Editing a minibinder against a PX domain-containing protein

The target was a PX domain-containing protein from Coccinellidae.

Target sequence: MTQISGGEKKNLVFEIISARIQEEVNERKYVIYNLQVRHLSGNDDLRPSLIERRYSQFLNLYNSLKIEYPELLVSIDFPKKVLLGNFDNDLISTRSIGFETLLKHIAANSLLRNSKSLVIFLQEPEVTQAKELMAKNLHGQFPY

Starting binder sequence: MKKELTEQQKRRIRALADLAKFYYQVKGVFYQDRLKNGASPESERNINRYYRRYLEVLEEIKKIQ

Predicted starting complex, target first:
């Protein structure tokens, strides 16, 4: 009766693999967290992806999930905003742990991992556009 | 000294190599867009974004090897 246990297996794994300080000309610096997203089946990792997200994007995900499923988020202690020390290695590390905790909680719950909030958080519309162009327009120049 | 790799590690490296190739292709799409439609802040950001992701995936492969 493996189908019953198989129906509750996680298909989604998140990992924050690194972080960096992003400097913009004439703008405030901010931290970019490199998030690896892996889709697992009964086989191996089928297609990983690597996306860049910053604190405010994780905060938006957290707040949106609190609106969508408030009872499912009560146990999550999300990293607080700070005015100073944003680039301290200890804060970056603590925030990485907090973001990863949130993402693992999301992956463990079918309502959260299928939520509109997570779908929006993971969206990369420019990648979708590029895939369509590769299939239609650039394929003739460089068949892949 | 060559590192011995498990079968799981080999499969992960292959998946990461495919991802690196994909991000380089995505960068190429935005590069072609720049050639066709001229440079813009958006096209420059996407070229740089996906080239950086390509490099980040290569670093992930190095961590396994």
């Amino acid at each position: 009766m493996t189908q019953i246990s198989g129906g509750e297996k996680k298909n989604l794994v998140f990992e924050i693999i690194s972080a960096r300080i992003q400097e913009e000309v004439n703008e405030r610096k901010y931290v970019i967290y490199n998030l690896q997203v892996r889709h697992l089946s009964g086989n191996d990792d089928l297609r990983p992806s690597l996306i860049e997200r910053r604190y405010s994007q994780f905060l938006n995900l957290y707040n949106s999930l609190k609106i969508e499923y408030p009872e499912l988020l009560v146990s999550i202690d999300f990293p607080k905003k700070v005015l100073l020390g944003n680039f301290d290695n200890d804060l970056i590390s603590t925030r990485s742990i907090g973001f990863e905790t949130l993402l693992k909680h999301i992956a463990a719950n079918s309502l959260l991992r299928n939520s509109k909030s997570l779908v929006i958080f993971l969206q990369e519309p420019e990648v979708t556009q590029a895939k369509e162009l590769m299939a239609k327009n650039l394929h003739g120049q460089f068949p892949y | 000294m060559k590192k011995e790799l498990t079968e799981q590690q080999k499969r992960r490296i292959r998946a990461l190599a495919d991802l690196a190739k994909f991000y380089y292709q995505v960068k190429g799409v935005f590069y072609q867009d720049r050639l066709k439609n001229g440079a813009s802040p958006e096209s420059e950001r996407n070229i740089n974004r996906y080239y950086r992701r390509y490099l980040e995936v290569l670093e992930e492969i190095k961590k396994i090897q």

All structures and outcomes here were predicted by a model, and none was checked by experiment.

The first step was F30L, in the binder's first helix, where Phe30 lay against the target's Glu126. With F30L, the binder was predicted to hold the target about as firmly as before. Leu30 made no lasting contact. Elsewhere the binder gained contacts with the target's Arg47 and lost others with Asp44 and Pro48, so gains and losses may have cancelled. The starting design was kept.

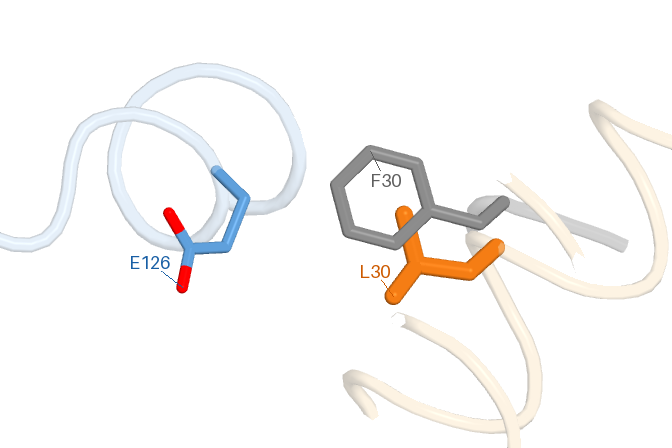
F30L beside the target's Glu126, with the old side chain in gray, the new one in orange and target residues in blue. Only one of the repeated predictions is pictured each time, with dashes for its possible hydrogen bonds; the text counts only contacts that most of the models share.

Next came R49Y, in the second helix, where Arg49 formed a salt bridge with the target's Glu126. The variant was compared with the starting design, and its predicted binding was judged far worse. The model could not place the binder reliably. Tyrosine has no positive charge to pair with a carboxylate, so losing the bridge was a plausible cause. Arg49 stayed.

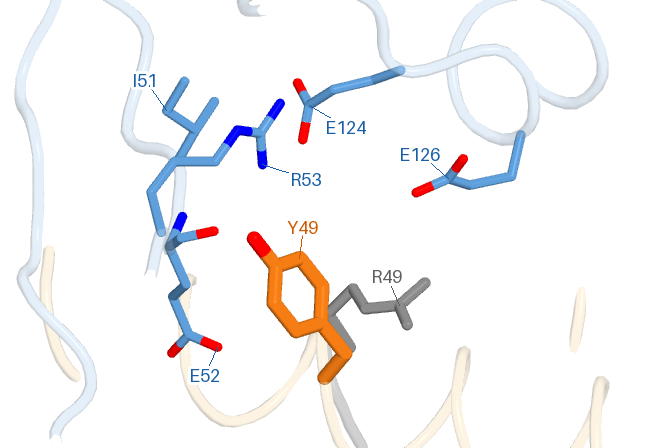
R49Y overlaid on the earlier pose, with the target's Glu124 and Glu126 among the residues drawn.

The third step combined Y23D and F30W. The binder's Tyr23 rested on the target's Leu50 and hydrogen-bonded to its backbone, while Phe30 touched Glu126. From what the model said, the pair likely diminished binding greatly. No dependable pose emerged, and both edits were dropped. Aspartate is probably too short to replace tyrosine's bond, and tryptophan may have been too bulky, but the two effects could not be separated.

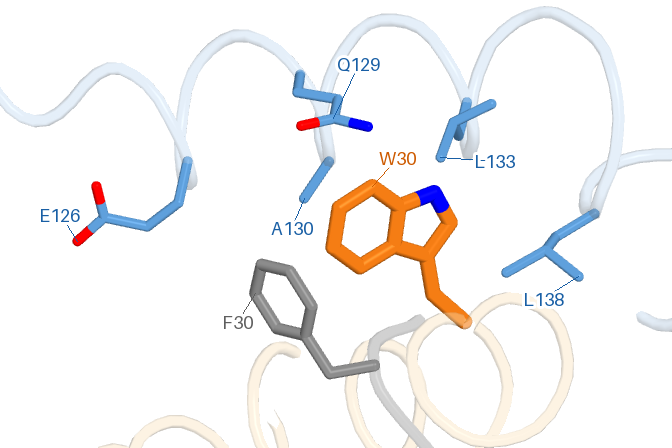
F30W overlaid on the earlier pose, near the target's Glu126, Gln129, Ala130 and Leu133.

R12Q was then paired with F30Y. In the first helix, Arg12 hydrogen-bonded to the target's Gln36, formed a salt bridge with Asp45 and lay against the like-charged Arg38; Phe30 again touched Glu126. With these edits, the binder was predicted to hold the target much less firmly. Its position became uncertain, and neither edit was kept. Glutamine cannot form a salt bridge, though tyrosine's added hydroxyl could also have been responsible.

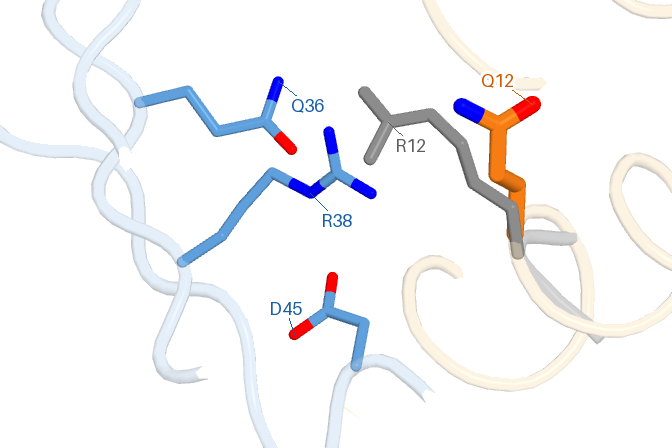
R12Q overlaid on the earlier pose, with the target's Gln36, Arg38 and Asp45.

The fifth step, N46L, changed a second-helix asparagine that only grazed the target's Glu126. Set against the starting design, the variant was judged better in predicted binding. Leu46 now packed against Glu126. A glutamate has nonpolar carbons beneath its charged tip, and leucine probably covered these better; it also favors a helix more than asparagine does. This became the best design so far.

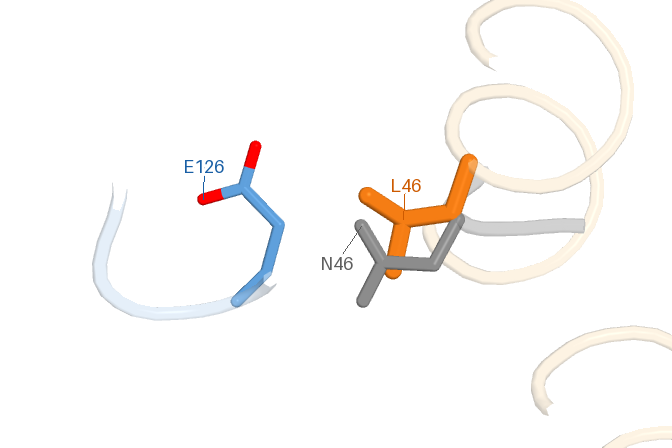
N46L beside the target's Glu126.

One helical turn along came Y50W. The binder's Tyr50 hydrogen-bonded to the target's Glu126 and packed on both Glu126 and Val127. According to the model, Y50W likely enhanced binding. Trp50 kept these interactions, as its ring can donate a hydrogen bond while offering a broader surface. The binder also shifted, bringing its Phe22 onto the target's Arg47 and its Phe30 onto Gln129 and Leu133, while losing salt bridges to Asp44 and Asp45 and a contact with Pro48. The added packing may have outweighed those losses. Y50W joined N46L in the best design so far.

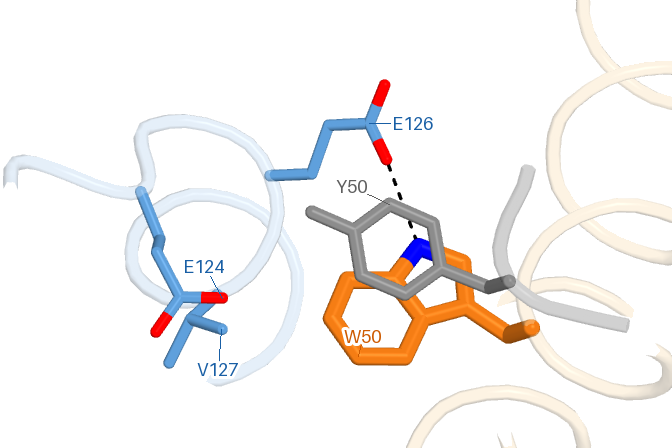
Y50W with the target's Glu124, Glu126 and Val127.

F22L followed, in the first helix, where Phe22 lay against the target's Arg47 and Val127. With F22L, the binder was expected to hold the target less firmly. Leu22 merely brushed the target's Lys131, and new packing by nearby binder residues did not compensate. A flat aromatic ring suits both an arginine and a nonpolar valine, and leucine was probably too small to span them. Phe22 was retained.

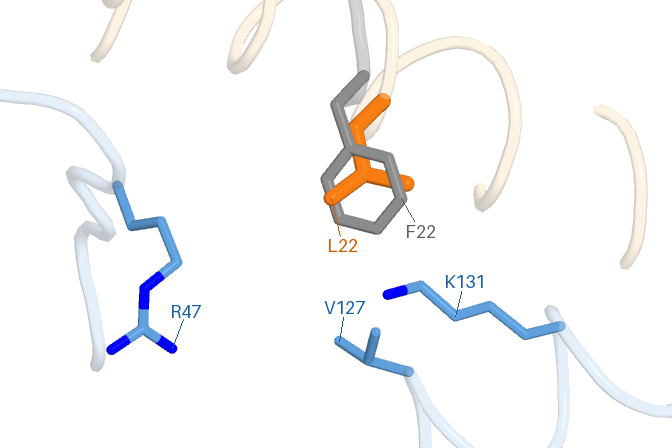
F22L with the target's Arg47, Val127 and Lys131.

The eighth step was L16Q. This first-helix leucine only lightly touched the target's Gln36 and Pro48. Against the best design so far, the variant's predicted binding was judged far worse. The model found no trustworthy pose, which such faint contacts did not explain. Leucine may have supported the binder's own fold, or sat where a polar group was costly to bury. The edit was discarded.

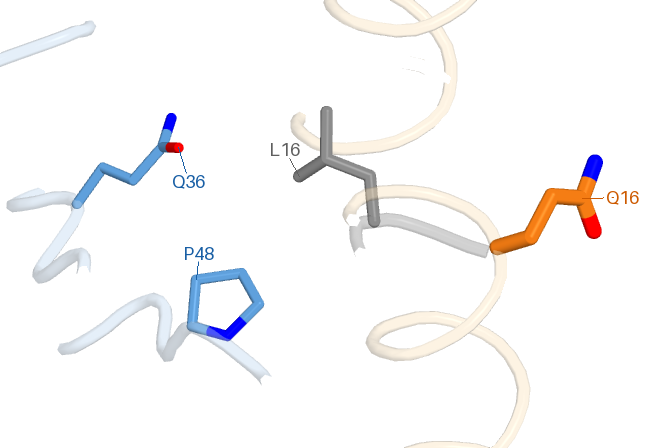
L16Q overlaid on the earlier pose, with the target's Gln36 and Pro48.

Q32R changed a first-helix glutamine that had no stable contact with the target. From what the model said, Q32R likely had little effect on binding. Arg32 found no lasting partner either, presumably leaving its charge in the solvent. The edit was not carried forward.

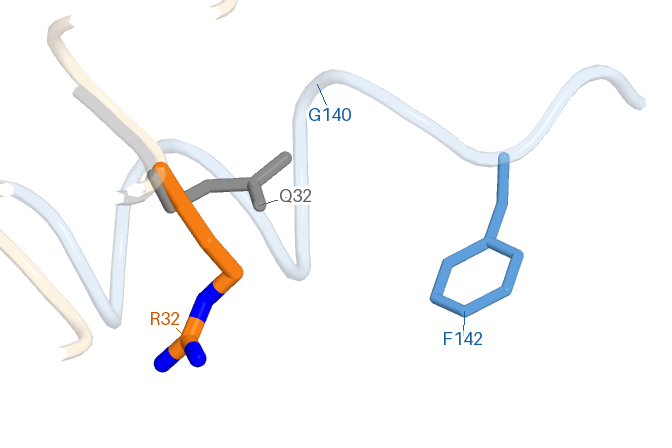
Q32R with the target's Gly140 and Phe142.

Y24L, in the same helix, replaced a tyrosine that also made no persistent contact with the target. With Y24L, the binder was predicted to hold the target about as firmly. Leu24 likewise stayed clear of the interface, which probably explained the tolerance. The best design so far was unchanged.

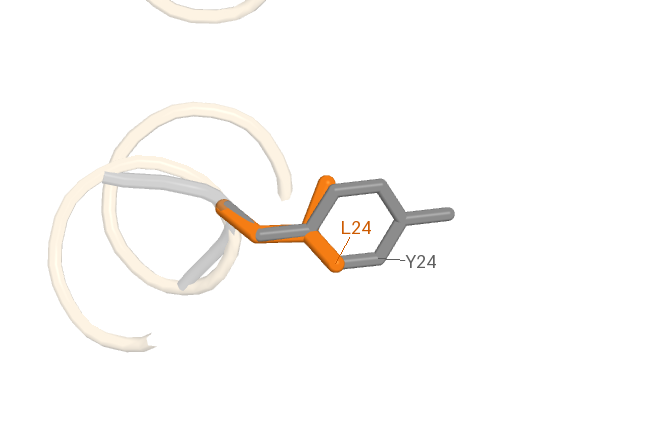
Y24L, with the old binder overlaid on the new pose and no target residue near enough to draw.

The eleventh step was R12K. By now the binder's Arg12 lay against the target's Arg38, despite their like charges. Compared with the best design so far, the variant was judged worse in predicted binding. Lys12 only skimmed the target's Glu15 and Gln36. Arginines can stack their flat ends together, which lysine cannot imitate, so shape may have mattered more than charge. Arg12 stayed.

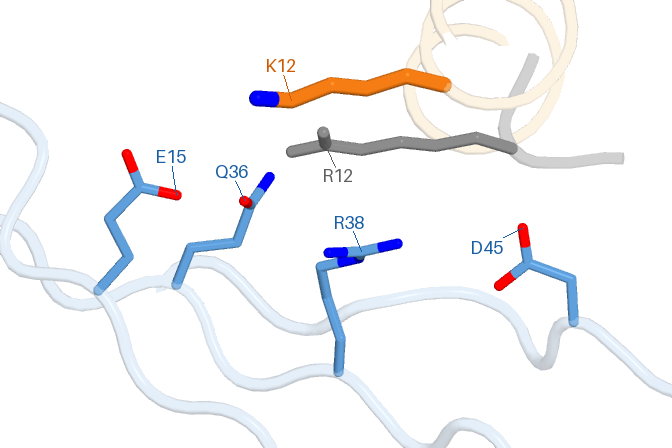
R12K with the target's Glu15, Gln36, Arg38 and Asp45.

F30L was then tried on the best design so far, where Phe30 packed against the target's Glu126, Gln129, Ala130 and Leu133. The model indicated that F30L likely diminished binding greatly. Leu30 barely reached Leu133, and the binder took a different pose, so the edit was rejected. The same edit had been neutral in the starting design, when the ring touched only Glu126. Its cost apparently rose once the ring had settled along the target's helix.

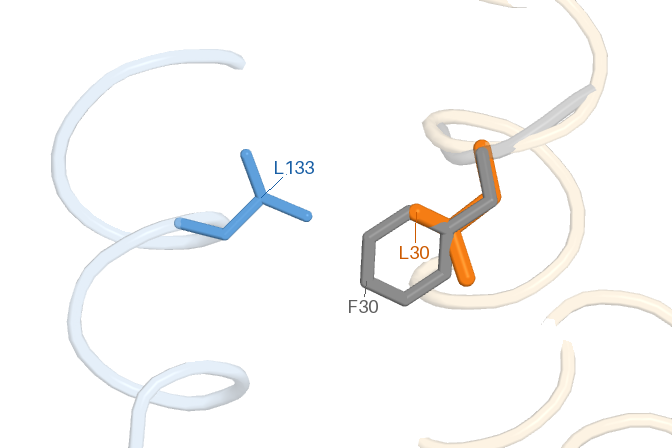
F30L beside the target's Leu133, with the old binder overlaid on the new pose.

Next, L16Q was combined with E56L. Leu16 grazed the target's Gln36 and Pro48, while Glu56, in the second helix, hydrogen-bonded to the target's Asn34 and sat near its like-charged Glu52. With this pair, the binder was predicted to hold the target much less firmly. It could not be placed with confidence, and both edits were dropped. L16Q had done the same alone, so little could be learned about E56L.

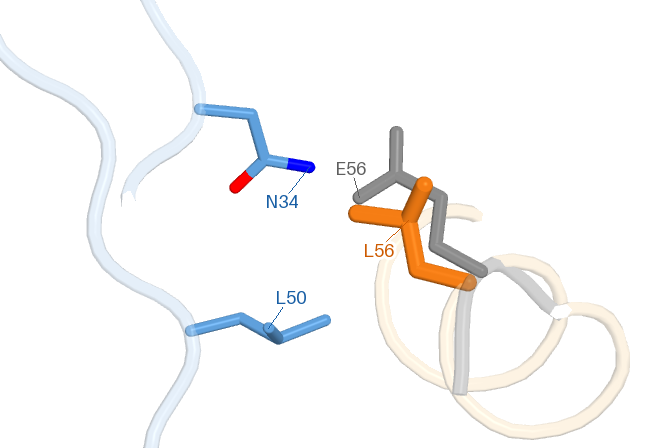
E56L overlaid on the earlier pose, with the target's Asn34 and Leu50.

The fourteenth step paired G28V with R53H. Gly28, in the first helix, had no regular target contact. The binder's Arg53, in the second, hydrogen-bonded to the backbone of the target's Leu50 and formed a salt bridge with Glu124. Beside the best design so far, the variant's predicted binding was judged far worse. The pose changed, and neither new residue kept hold of the target. Histidine, shorter and mostly uncharged, was the likelier cause, although valine was not tested alone. Neither edit was kept.

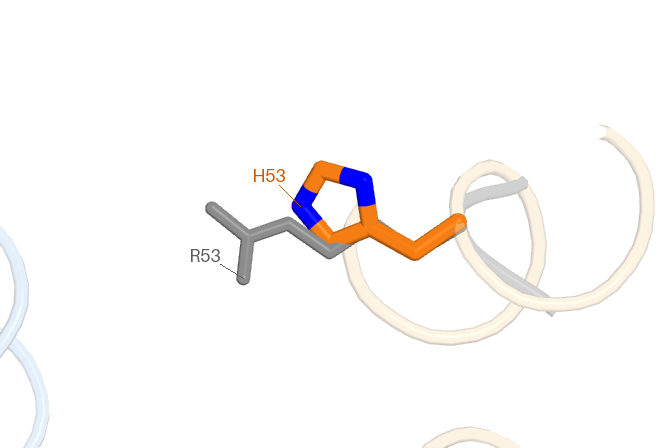
R53H, with the old binder overlaid on the new pose and no target residue near enough to draw.

V29N altered a first-helix valine that nestled against the target's Ala130, Leu133 and Met134. From what the model said, V29N likely diminished binding by a large margin. Asn29 still touched Ala130 and Met134 and hydrogen-bonded to the Ala130 backbone, but it lost Leu133. The binder shifted, and its Asp33 and Lys36 bonded to the target's Asn137. These new hydrogen bonds apparently could not pay for putting an amide on a nonpolar patch. Val29 remained.

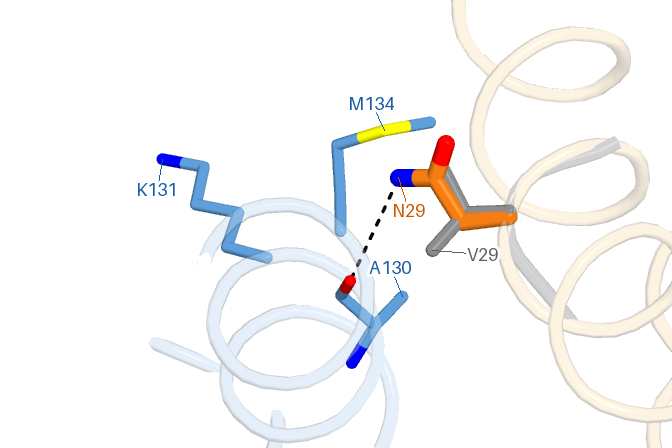
V29N with the target's Ala130, Lys131 and Met134, the old binder overlaid on the new pose.

E60N came next, late in the second helix, where Glu60 packed on the target's Ile17. With E60N, the binder was expected to hold the target less firmly. Asn60 only brushed Ile17 and Gln36 of the target. Asparagine is a carbon shorter than glutamate and probably lacked the reach to cover the isoleucine. The edit was set aside.

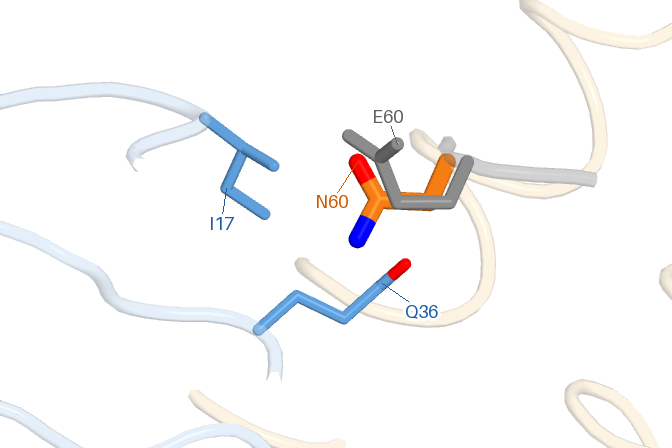
E60N with the target's Ile17 and Gln36.

A15I changed a first-helix alanine that sat against the target's Asp45. The variant was weighed against the best design so far, and its predicted binding was judged far worse. Ile15 touched both Asp45 and Pro48 of the target, so lost contact was not the explanation. A bulky, branched side chain may have crowded this loop or shielded the aspartate from water. Ala15 was kept.

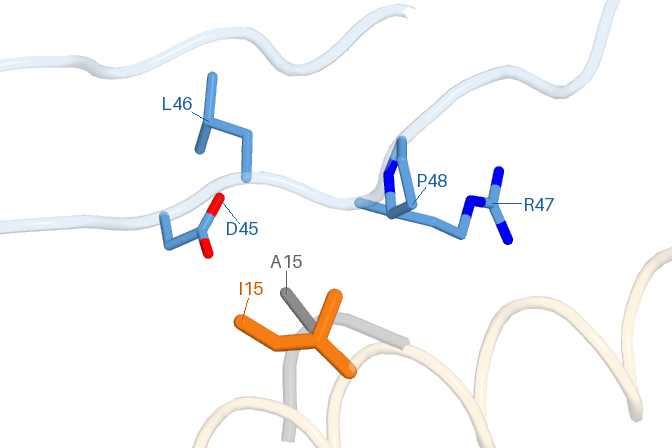
A15I with the target's Asp45, Leu46, Arg47 and Pro48.

G28Q and E60Q were then made together. The binder's Gly28 had no lasting target contact, and its Glu60 rested on the target's Ile17. By the model's account, the pair likely enhanced binding. Gln28 stayed off the target, while Gln60 kept the packing on Ile17. The binder's Arg11, Arg52 and Glu56 gained packing on the target's Asn43, Arg20 and Ile17 respectively, although Arg49 lost its packing on Glu126. Glutamine preserves the length that asparagine lacked at position 60, and replacing glycine may have steadied the first helix, but neither edit could be credited alone. Both were kept.

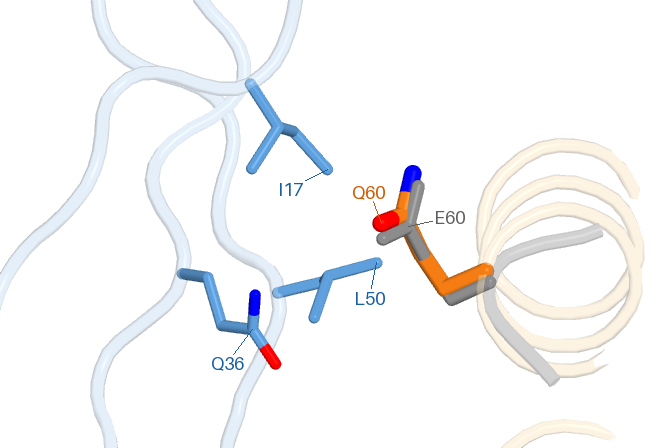
E60Q with the target's Ile17, Gln36 and Leu50.

That design, carrying G28Q, N46L, Y50W and E60Q, was the best overall. Its predicted binding was far better than that of the start, and its interface was modelled with confidence.

Final binder sequence: MKKELTEQQKRRIRALADLAKFYYQVKQVFYQDRLKNGASPESERLINRWYRRYLEVLEQIKKIQ

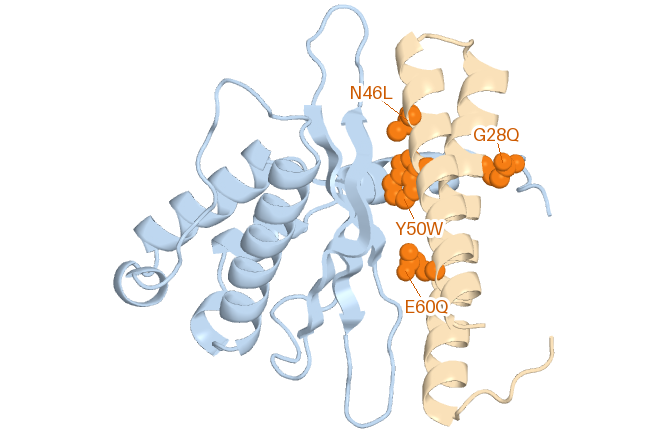
The whole final complex, with the target in pale blue, the binder in pale orange and the side chains that differ from the start as orange spheres.

The predictions favored a binder that covered the target's helix from Glu126 to Met134 with largely nonpolar side chains: phenylalanine at binder positions 22 and 30, valine at 29, leucine at 46 and tryptophan at 50. They also favored arginine at 49, paired with the target's Glu126. The binder's Arg53 reached the target's Glu124 and, like Tyr23, the backbone of Leu50, though these two were only changed alongside other edits.

Toward the other end of the interface, the predictions favored arginine over lysine at binder position 12, a small residue at 15, leucine at 16, and a side chain at 60 long enough to lie on the target's Ile17. Positions 24 and 32 tolerated the edits tried. The changes to avoid were shrinking well-packed aromatic rings, removing the charge at 49, adding bulk at 15 and placing polar side chains at 16 or 29, even when new contacts came with them.